Mutational analysis of a nanobody designed against a cyclic nucleotide-gated potassium channel

Target, a cyclic nucleotide-gated potassium channel from Methyloligella halotolerans (possibly a single domain of it): MITWGNVARVPLFDSLQAVEIAEVCRLLYARHFPAGAPIISAGDSGSAMYIIESGEAVAEHGDDLREPLGPGDFFGEAALLEHRRHKSDVVATSPCRIYVLDSVALAQLGRRHPELLRAIREVAKERRRDVPEDRRQTPKQET

Starting binder, a 113-residue nanobody numbered sequentially rather than by an antibody scheme: DVQLQASGGGSVQAGGSLRLSCVASQNSFRLVIMGWYRQVPGSQRERVALILDGRAQYAGSVEGRFTISRDNAKNSIYLQMNNLKPEDSAVYYCRALYRRFYWGQGTQVTVSS

The two are predicted to dock like this:
């Protein structure tokens, strides 16, 4: 199902060596979504992040804000990292093959490659700045 | 919303040098990952260099000859290519991560023997 070659082409993993790509392959599984299918619905629990291997999707934010996503792009990371519900819909606009990285797998990736986890966090921060305030949940802070 | 413009390609004799530039739009000062890639016709794009977490990494075939750098004040990334070889001939692309991955238009590099 998942091949080393396809995972190696994911841009997020460009810094990884061949053996590290093999390790990542064991952390992922693949799902298929037909065109029009919801991948994430607003209000769903943040249990995984998603990476597009092939196909096109759109993230739909309130007030008709739409962000196109294509091969190599990832989404769902903010709710996963913040232990919150998703604030946006993501819908396949073509048939999609999607890699899924759940919370356990992301934690393992982050322990081995903290620079990748930091990059994912920075994207989540940039995406949070663009979400309308009334749709943002305040993260709980542990001290 | 992020636009990348790559330039600096051209023709050069083997052993020569070129400097590629990639300018990100003024709205995108917080690029997370930045890199250079190259492609010859009929092949897949090859990673050449990237900056991740403030550190540069290189493909083995260019290490010691190419240098990636970033100028945050000019919102630009550069690829200094020294001691060029005919096998470095390709279309070179820049790519950056901001909210998603964005690609620049390619710039042709041709190295004559």
């Amino acid at each position: 199902m998942i091949t080393w070659g396809n995972v190696a082409r994911v841009p997020l993993f460009d810094s990884l060596q061949a053996v590290e790509i093999a390790e990542v392959c064991r952390l992922l599984y693949a799902r298929h979504f037909p065109a029009g299918a919801p991948i994430i619905s607003a209000g769903d629990s943040g249990s995984a992040m998603y990476i597009i291997e092939s196909g096109e999707a759109v993230a739909e934010h309130g007030d008709d804000l739409r962000e196109p996503l294509g091969p190599g792009d990832f989404f769902g990371e903010a709710a996963l990292l913040e232990h919150r519900r998703h604030k946006s819909d993501v819908v396949a606009t073509s048939p999609c093959r999607i890699y899924v990285l759940d919370s356990v797998a992301l934690a393992q990736l982050g322990r081995r490659h903290p620079e990748l986890l930091r990059a994912i966090r920075e994207v989540a921060k940039e995406r949070r700045r663009d979400v309308p305030e009334d749709r943002r949940q305040t993260p709980k802070q542990e001290t | 919303d992020v636009q990348l413009q790559a330039s600096g390609g051209g023709s050069v004799q083997a052993g020569g040098s070129l400097r590629l530039s990639c300018v990100a739009s003024q709205n995108s000062f917080r690029l997370v990952i930045m890199g250079w890639y190259r492609q010859v016709p009929g092949s897949q794009r090859e990673r050449v260099a990237l900056i991740l977490d403030g550190r540069a990494q290189y493909a083995g075939s260019v290490e010691g000859r190419f240098t990636i750098s970033r100028d945050n004040a000019k919102n630009s990334i550069y690829l200094q290519m020294n001691n060029l070889k005919p096998e470095d001939s390709a279309v070179y692309y820049c790519r950056a991560l901001y909210r998603r991955f964005y690609w620049g238009q390619g710039t042709q590099v041709t190295v004559s023997s």

The site combines a helical face of the target, from Glu115 to Asp130, with strand residues between Glu67 and Phe74 and a loop bearing Pro11, Asp14 and Ser15. It is rich in acidic side chains but includes a nonpolar patch at Phe74, Ala119 and Val123. The starting nanobody meets the helical face with CDR1, the loop and Glu115 with CDR2, and both strand and helical residues with CDR3.

Every structure here, and every gain, loss or neutral effect, is a computational estimate rather than a measurement. All mutations are in the binder. Each design is made from and compared with the template, the best sequence so far.

Design 1 changes leucine 52 to asparagine in CDR2 and arginine 100 to lysine in CDR3. It is predicted to bind far more weakly. Leu52 packs against target Glu115, whereas Asn52 only grazes it, and the neighboring Asp53 loses its own packing there. Lys100 keeps the hydrogen bond to the backbone of target Pro68 but gives up arginine's salt bridge with Asp73 and contact with Leu69. Charge alone may not replace the broad guanidinium group, although either mutation could explain the loss. The starting sequence remains the template.

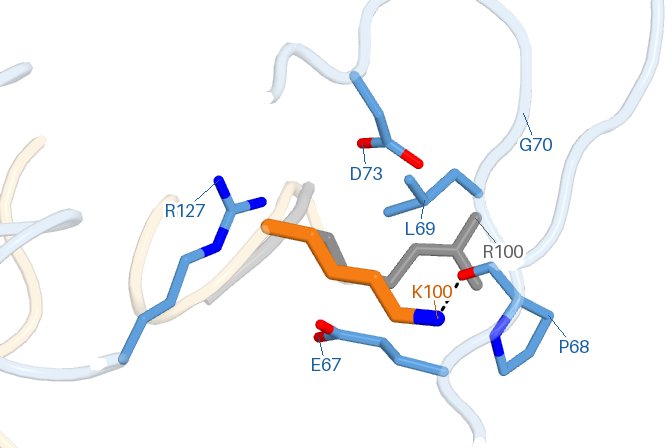
Arginine 100 to lysine near target Pro68, Leu69 and Asp73, with the old side chain gray, the new one orange and target residues blue. The close-ups each come from a single predicted structure, whose polar contacts are dashed; the text follows the consensus of the predictions, so the two can differ.

Design 2 changes arginine 30 to lysine and valine 32 to isoleucine in CDR1, and phenylalanine 101 to tryptophan in CDR3. Computed binding goes up. Arg30 pairs with target Glu126 but lies close to the like charge of Lys125; Lys30 pairs with Glu122 instead. Ile32 keeps valine's contacts with target Ala119 and Glu122 and, being one carbon larger, also reaches Val123. Trp101 preserves the packing on target Pro11 and the backbone hydrogen bond to Asp73. Fuller nonpolar packing and reduced repulsion are both plausible causes. All three mutations enter the template.

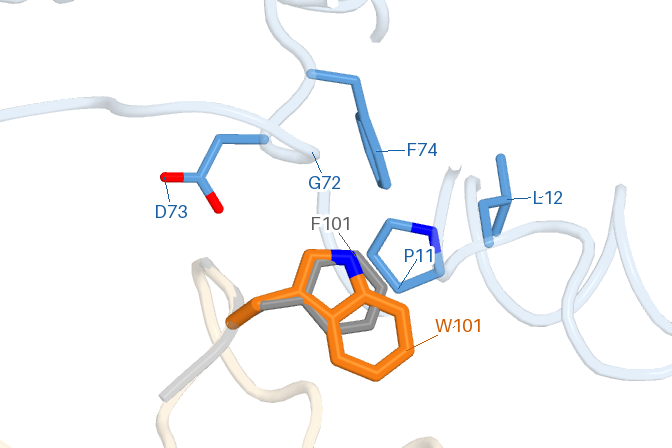
Phenylalanine 101 to tryptophan beside target Pro11, Gly72 and Asp73.

Design 3 changes leucine 97 to phenylalanine and arginine 100 to histidine, both in CDR3. The pair is computed to be strongly unfavorable, and no reliable binding pose emerges. In the template, Leu97 sits against target Phe74 and Val123, where a rigid ring may not fit. Histidine is shorter than arginine and mostly uncharged, so it is unlikely to maintain the bonds to target Pro68 and Asp73. The template is unchanged.

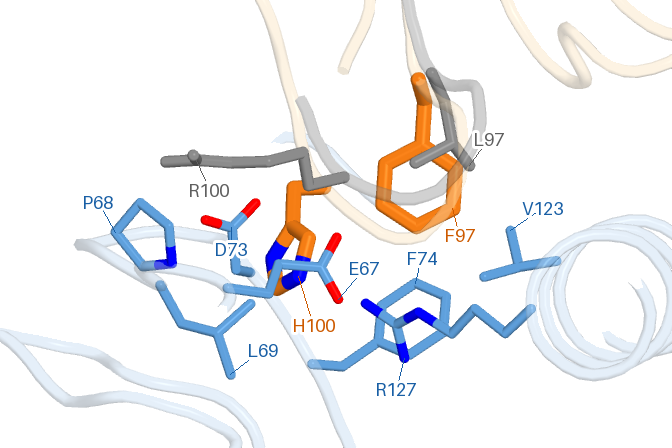
Leucine 97 to phenylalanine and arginine 100 to histidine, overlaid on the template's pose near target Pro68, Asp73, Phe74 and Val123.

Design 4 changes isoleucine 32 to leucine in CDR1, aspartate 53 to arginine in CDR2 and tyrosine 98 to aspartate in CDR3. These mutations are predicted to destabilize the complex severely, leaving its arrangement uncertain. Asp53 forms a salt bridge with target Arg118 and Tyr98 rests on target Glu126, so both replacements would bring like charges together. Leu32 also reshapes the side chain covering target Ala119 and Val123. Repulsion is a reasonable but unproven explanation, and none of the three is kept.

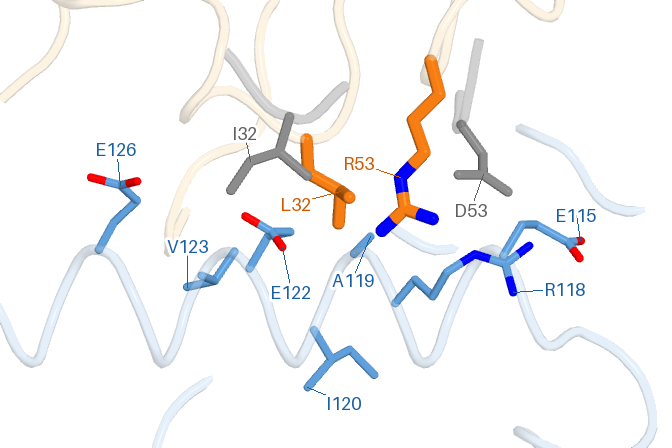
Aspartate 53 to arginine and isoleucine 32 to leucine, overlaid on the template's pose near target Glu115, Arg118, Ala119 and Val123.

Design 5 changes isoleucine 33 to valine in CDR1, leucine 52 to isoleucine in CDR2 and arginine 99 to leucine in CDR3. Computed binding drops sharply, and the nanobody cannot be placed with confidence. Arg99 forms salt bridges with target Glu67 and Asp130, linking two parts of the site, and leucine can make neither. That seems a greater disturbance than the conservative changes at binder positions 33 and 52, which face target Ala119 and Glu115. The template is retained.

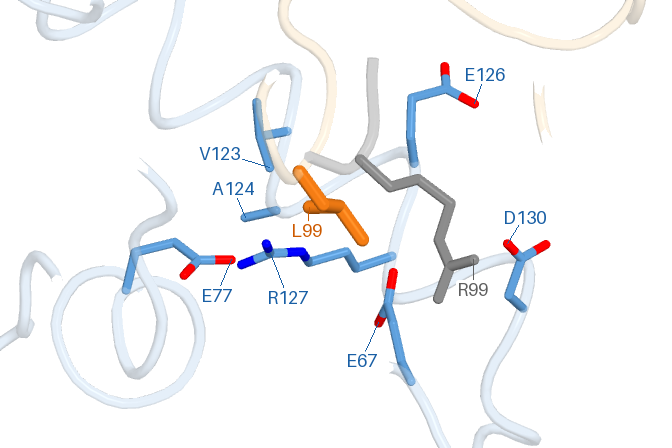
Arginine 99 to leucine, overlaid on the template's pose among target Glu67, Glu126, Arg127 and Asp130.

Design 6 changes arginine 55 to lysine in CDR2 and tyrosine 98 to threonine in CDR3. It is predicted to bind more tightly. Neither residue at position 55 makes a lasting contact with the target. Thr98 gives up tyrosine's packing on target Glu126 and only brushes Val123, while binder Lys30 now packs against Glu126. The ring is evidently dispensable in the model, but these contacts do not clearly explain the gain. Both mutations are carried forward.

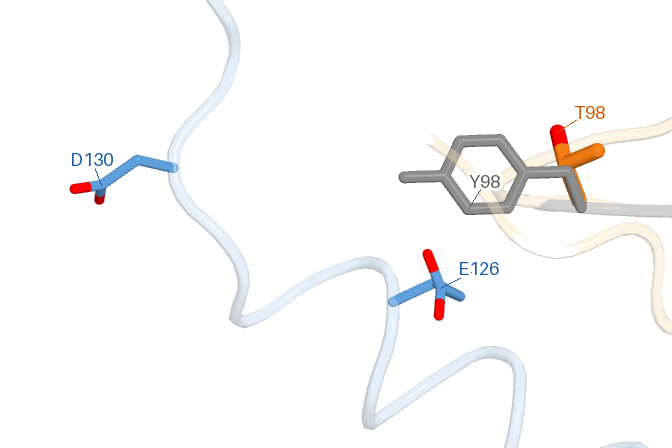
Tyrosine 98 to threonine near target Glu126 and Asp130.

Design 7 changes phenylalanine 29 to leucine and lysine 30 to arginine in CDR1, and tryptophan 101 to phenylalanine in CDR3. Computed binding is essentially unchanged. Position 29 is marginal to the interface with either residue. Arg30 keeps the salt bridge with target Glu122 but loses the contacts with Glu126. Phe101 loses a hydrogen bond to the backbone of target Gly72, keeps the one to Asp73, and packs on Leu12 as well as Pro11. Since two mutations of design 2 are reversed here at no evident cost, Ile32 may account for that earlier gain, though it is not tested alone. Design 6 remains the template.

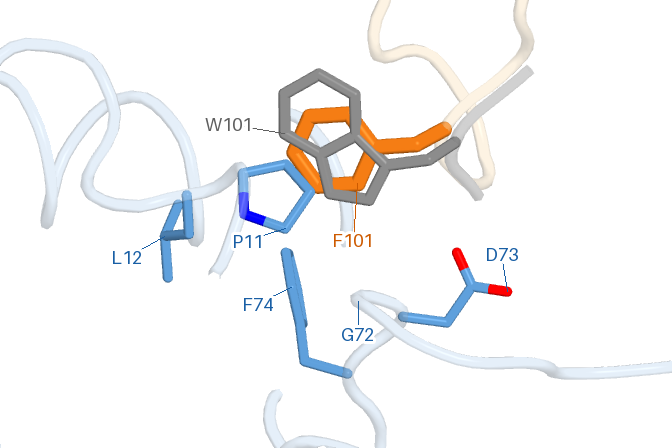
Tryptophan 101 to phenylalanine beside target Pro11, Leu12, Gly72 and Asp73.

Design 8 changes phenylalanine 29 to valine in CDR1, and leucine 52 to isoleucine and glutamine 57 to valine in CDR2. The combination is computed to be favorable. Val29 has no persistent target contact, and Val57 touches target Ser15 more lightly than glutamine does. Ile52 retains the packing on target Glu115, and binder Asp53 now packs against its salt-bridge partner, target Arg118. The β-branched residues may help seat CDR2, but no single mutation can be credited. The result also suggests that Ile52 is not the main problem in design 5. Design 8 becomes the template.

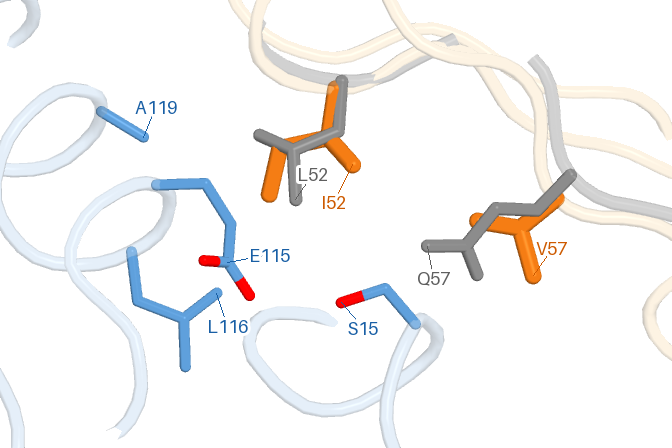
Leucine 52 to isoleucine and glutamine 57 to valine near target Ser15, Glu115 and Leu116.

Design 9 changes leucine 97 to alanine and arginine 100 to leucine in CDR3. Much weaker binding is predicted, with no dependable model of the complex. Alanine is probably too short to cover target Phe74 and Val123. Leucine at position 100 has no side-chain donor for the backbone of target Pro68 and no charge to complement Asp73. Neither mutation is adopted.

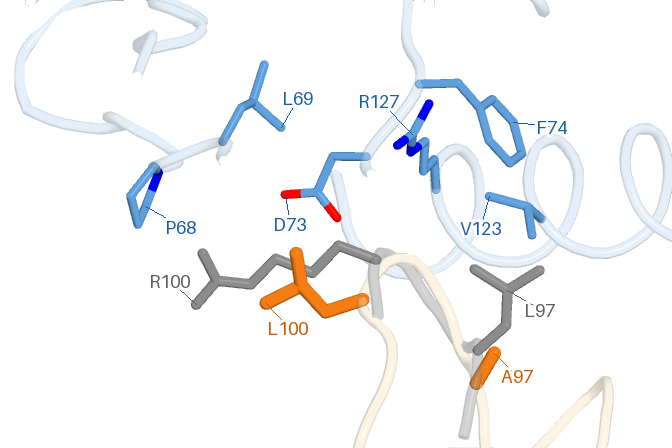
Arginine 100 to leucine and leucine 97 to alanine near target Pro68, Asp73, Phe74 and Val123.

Design 10 changes lysine 30 to glycine in CDR1, and arginine 100 to serine and tryptophan 101 to phenylalanine in CDR3. A large destabilization is predicted, and the pose is unresolved. Glycine removes the salt bridge with target Glu122, while serine is unlikely to span Pro68, Leu69 and Asp73 as arginine does. Because Phe101 is tolerated in design 7, the loss of the two long basic side chains is the likelier cause. The template stands.

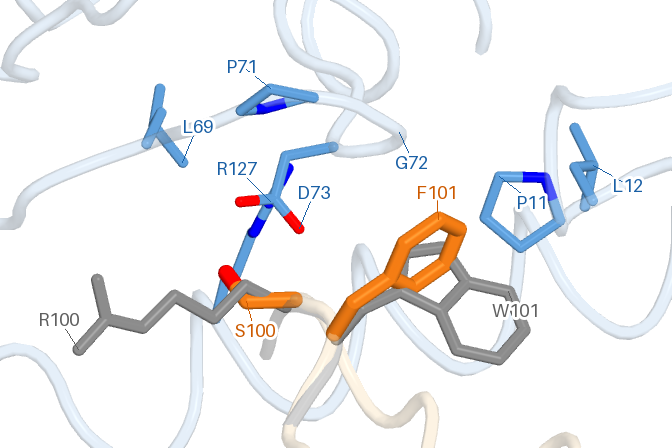
Tryptophan 101 to phenylalanine and arginine 100 to serine, overlaid on the template's pose near target Pro11, Leu69, Gly72 and Asp73.

Design 11 changes isoleucine 52 to proline and aspartate 53 to asparagine in CDR2, and arginine 99 to glycine in CDR3. Computed binding goes down steeply, and no convincing pose is found. Gly99 cannot supply arginine's two salt bridges or its hydrogen bonds to the backbone of target Glu126 and Arg127. Asn53 lacks the charge that pairs with target Arg118, and proline may distort CDR2 beside Glu115. Any of these could contribute, and all are discarded.

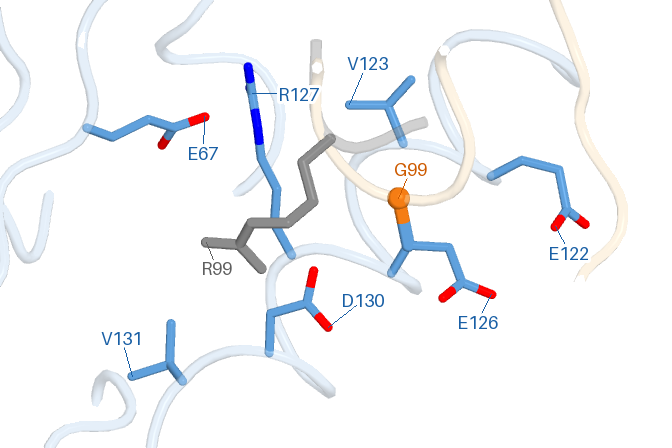
Arginine 99 to glycine among target Glu67, Glu126, Arg127 and Asp130.

Design 12 changes isoleucine 33 to threonine in CDR1 and leucine 97 to glycine in CDR3. The nanobody is predicted to bind much more weakly and has no well-defined position on the target. Threonine puts a hydroxyl where isoleucine packs on target Ala119, and glycine leaves no side chain for Phe74 and Val123. No charge is altered, which suggests that the salt bridges need the support of nonpolar packing. The template is kept.

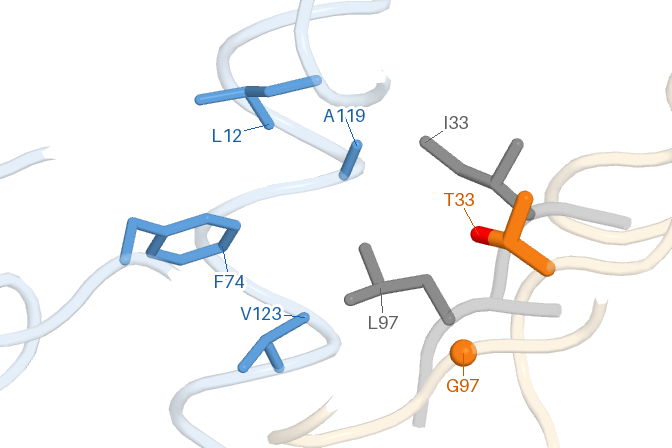
Leucine 97 to glycine and isoleucine 33 to threonine near target Phe74, Ala119 and Val123.

Design 13 changes isoleucine 52 to serine and aspartate 53 to glutamate in CDR2. The pair is predicted to destabilize the complex. Ser52 no longer holds a contact with target Glu115. Glu53 keeps the negative charge but makes only glancing contact with target Arg118, losing the salt bridge and the packing on Glu115. Side-chain length may matter at position 53, or the smaller neighbor may let the loop shift. Neither mutation is retained.

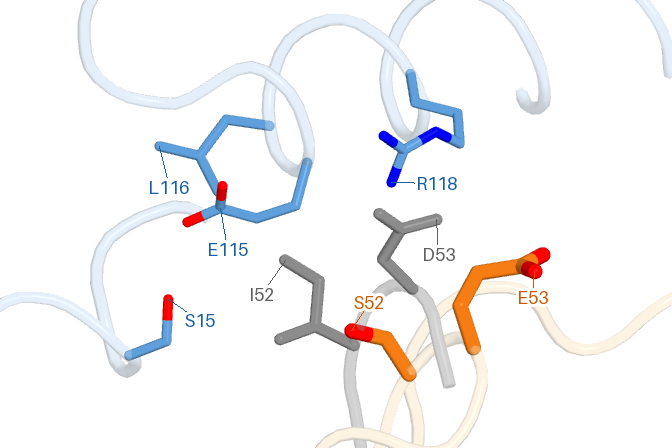
Aspartate 53 to glutamate and isoleucine 52 to serine near target Glu115 and Arg118.

Design 14 changes leucine 50 to isoleucine in CDR2 and leucine 97 to valine in CDR3. The result is computed to be unfavorable. Ile50 still packs on target Asp14 but loses Ser15, and Val97 keeps target Val123 but no longer reaches Phe74. A new contact between binder Ile52 and target Leu116 does not compensate. Both replacements are nonpolar, so shape and reach probably account for the difference. The template is again unchanged.

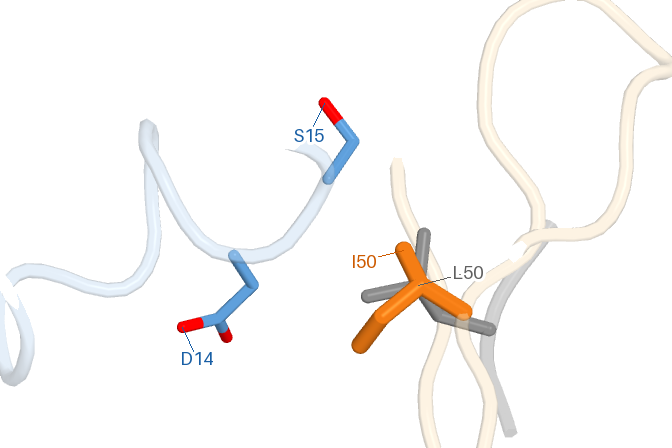
Leucine 50 to isoleucine beside target Asp14 and Ser15.

Design 15 changes isoleucine 33 to tyrosine in CDR1, and leucine 97 to valine and arginine 99 to tyrosine in CDR3. Computed binding falls greatly, with no trustworthy pose. Tyr33 may crowd target Ala119, and Tyr99 cannot form salt bridges with Glu67 and Asp130. Val97 still permits a pose in design 14, so the tyrosines probably add to the damage. These mutations are not carried forward.

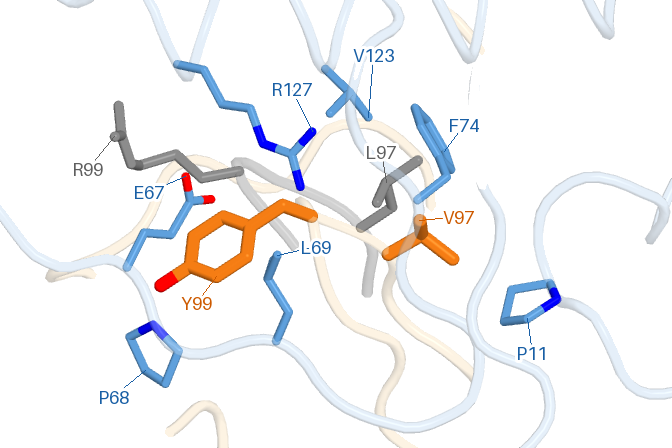
Arginine 99 to tyrosine and leucine 97 to valine, overlaid on the template's pose near target Glu67, Phe74, Val123 and Arg127.

Design 8 is the best overall. It has a confidently modeled interface and is predicted to bind far more tightly than the starting nanobody, from which it differs by Val29, Lys30, Ile32, Ile52, Lys55, Val57, Thr98 and Trp101.

Its sequence is: DVQLQASGGGSVQAGGSLRLSCVASQNSVKLIIMGWYRQVPGSQRERVALIIDGKAVYAGSVEGRFTISRDNAKNSIYLQMNNLKPEDSAVYYCRALTRRWYWGQGTQVTVSS

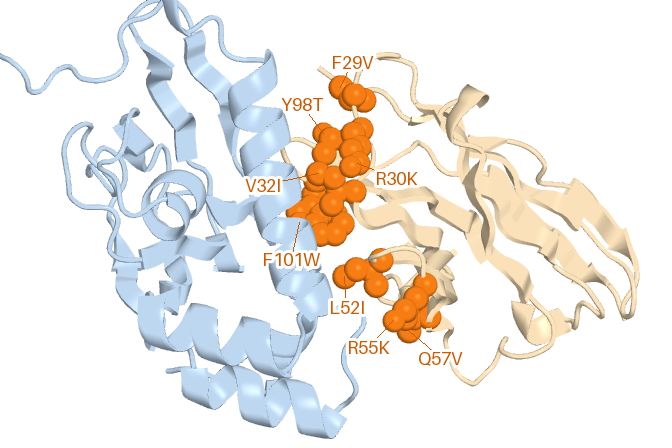
The final complex, with the target pale blue, the binder pale orange and side chains that differ from the start shown as orange spheres.

Against this target, the predictions favor a CDR3 with binder Arg99 bridging target Glu67 and Asp130, Arg100 lying along Pro68, Leu69 and Asp73, and Leu97 covering Phe74 and Val123. Every design that replaces one of these three is predicted to bind more weakly, although always with other mutations present. Binder position 101 accepts either tryptophan or phenylalanine against target Pro11.

Elsewhere, the predictions favor isoleucines at binder positions 32 and 33 over target Ala119, lysine or arginine at 30 opposite Glu122, leucine or isoleucine at 52 against Glu115, and aspartate at 53 paired with Arg118. Binder Leu50 and the framework residues Tyr37 and Arg47 meet the target loop at Asp14, though the latter two are not varied. Binder positions 29, 55, 57 and 98 contribute little direct contact and leave room for change. The predictions argue against replacing the two CDR3 arginines, shrinking or enlarging Leu97, making position 52 small and polar, or placing like charges opposite target Arg118 and Glu126.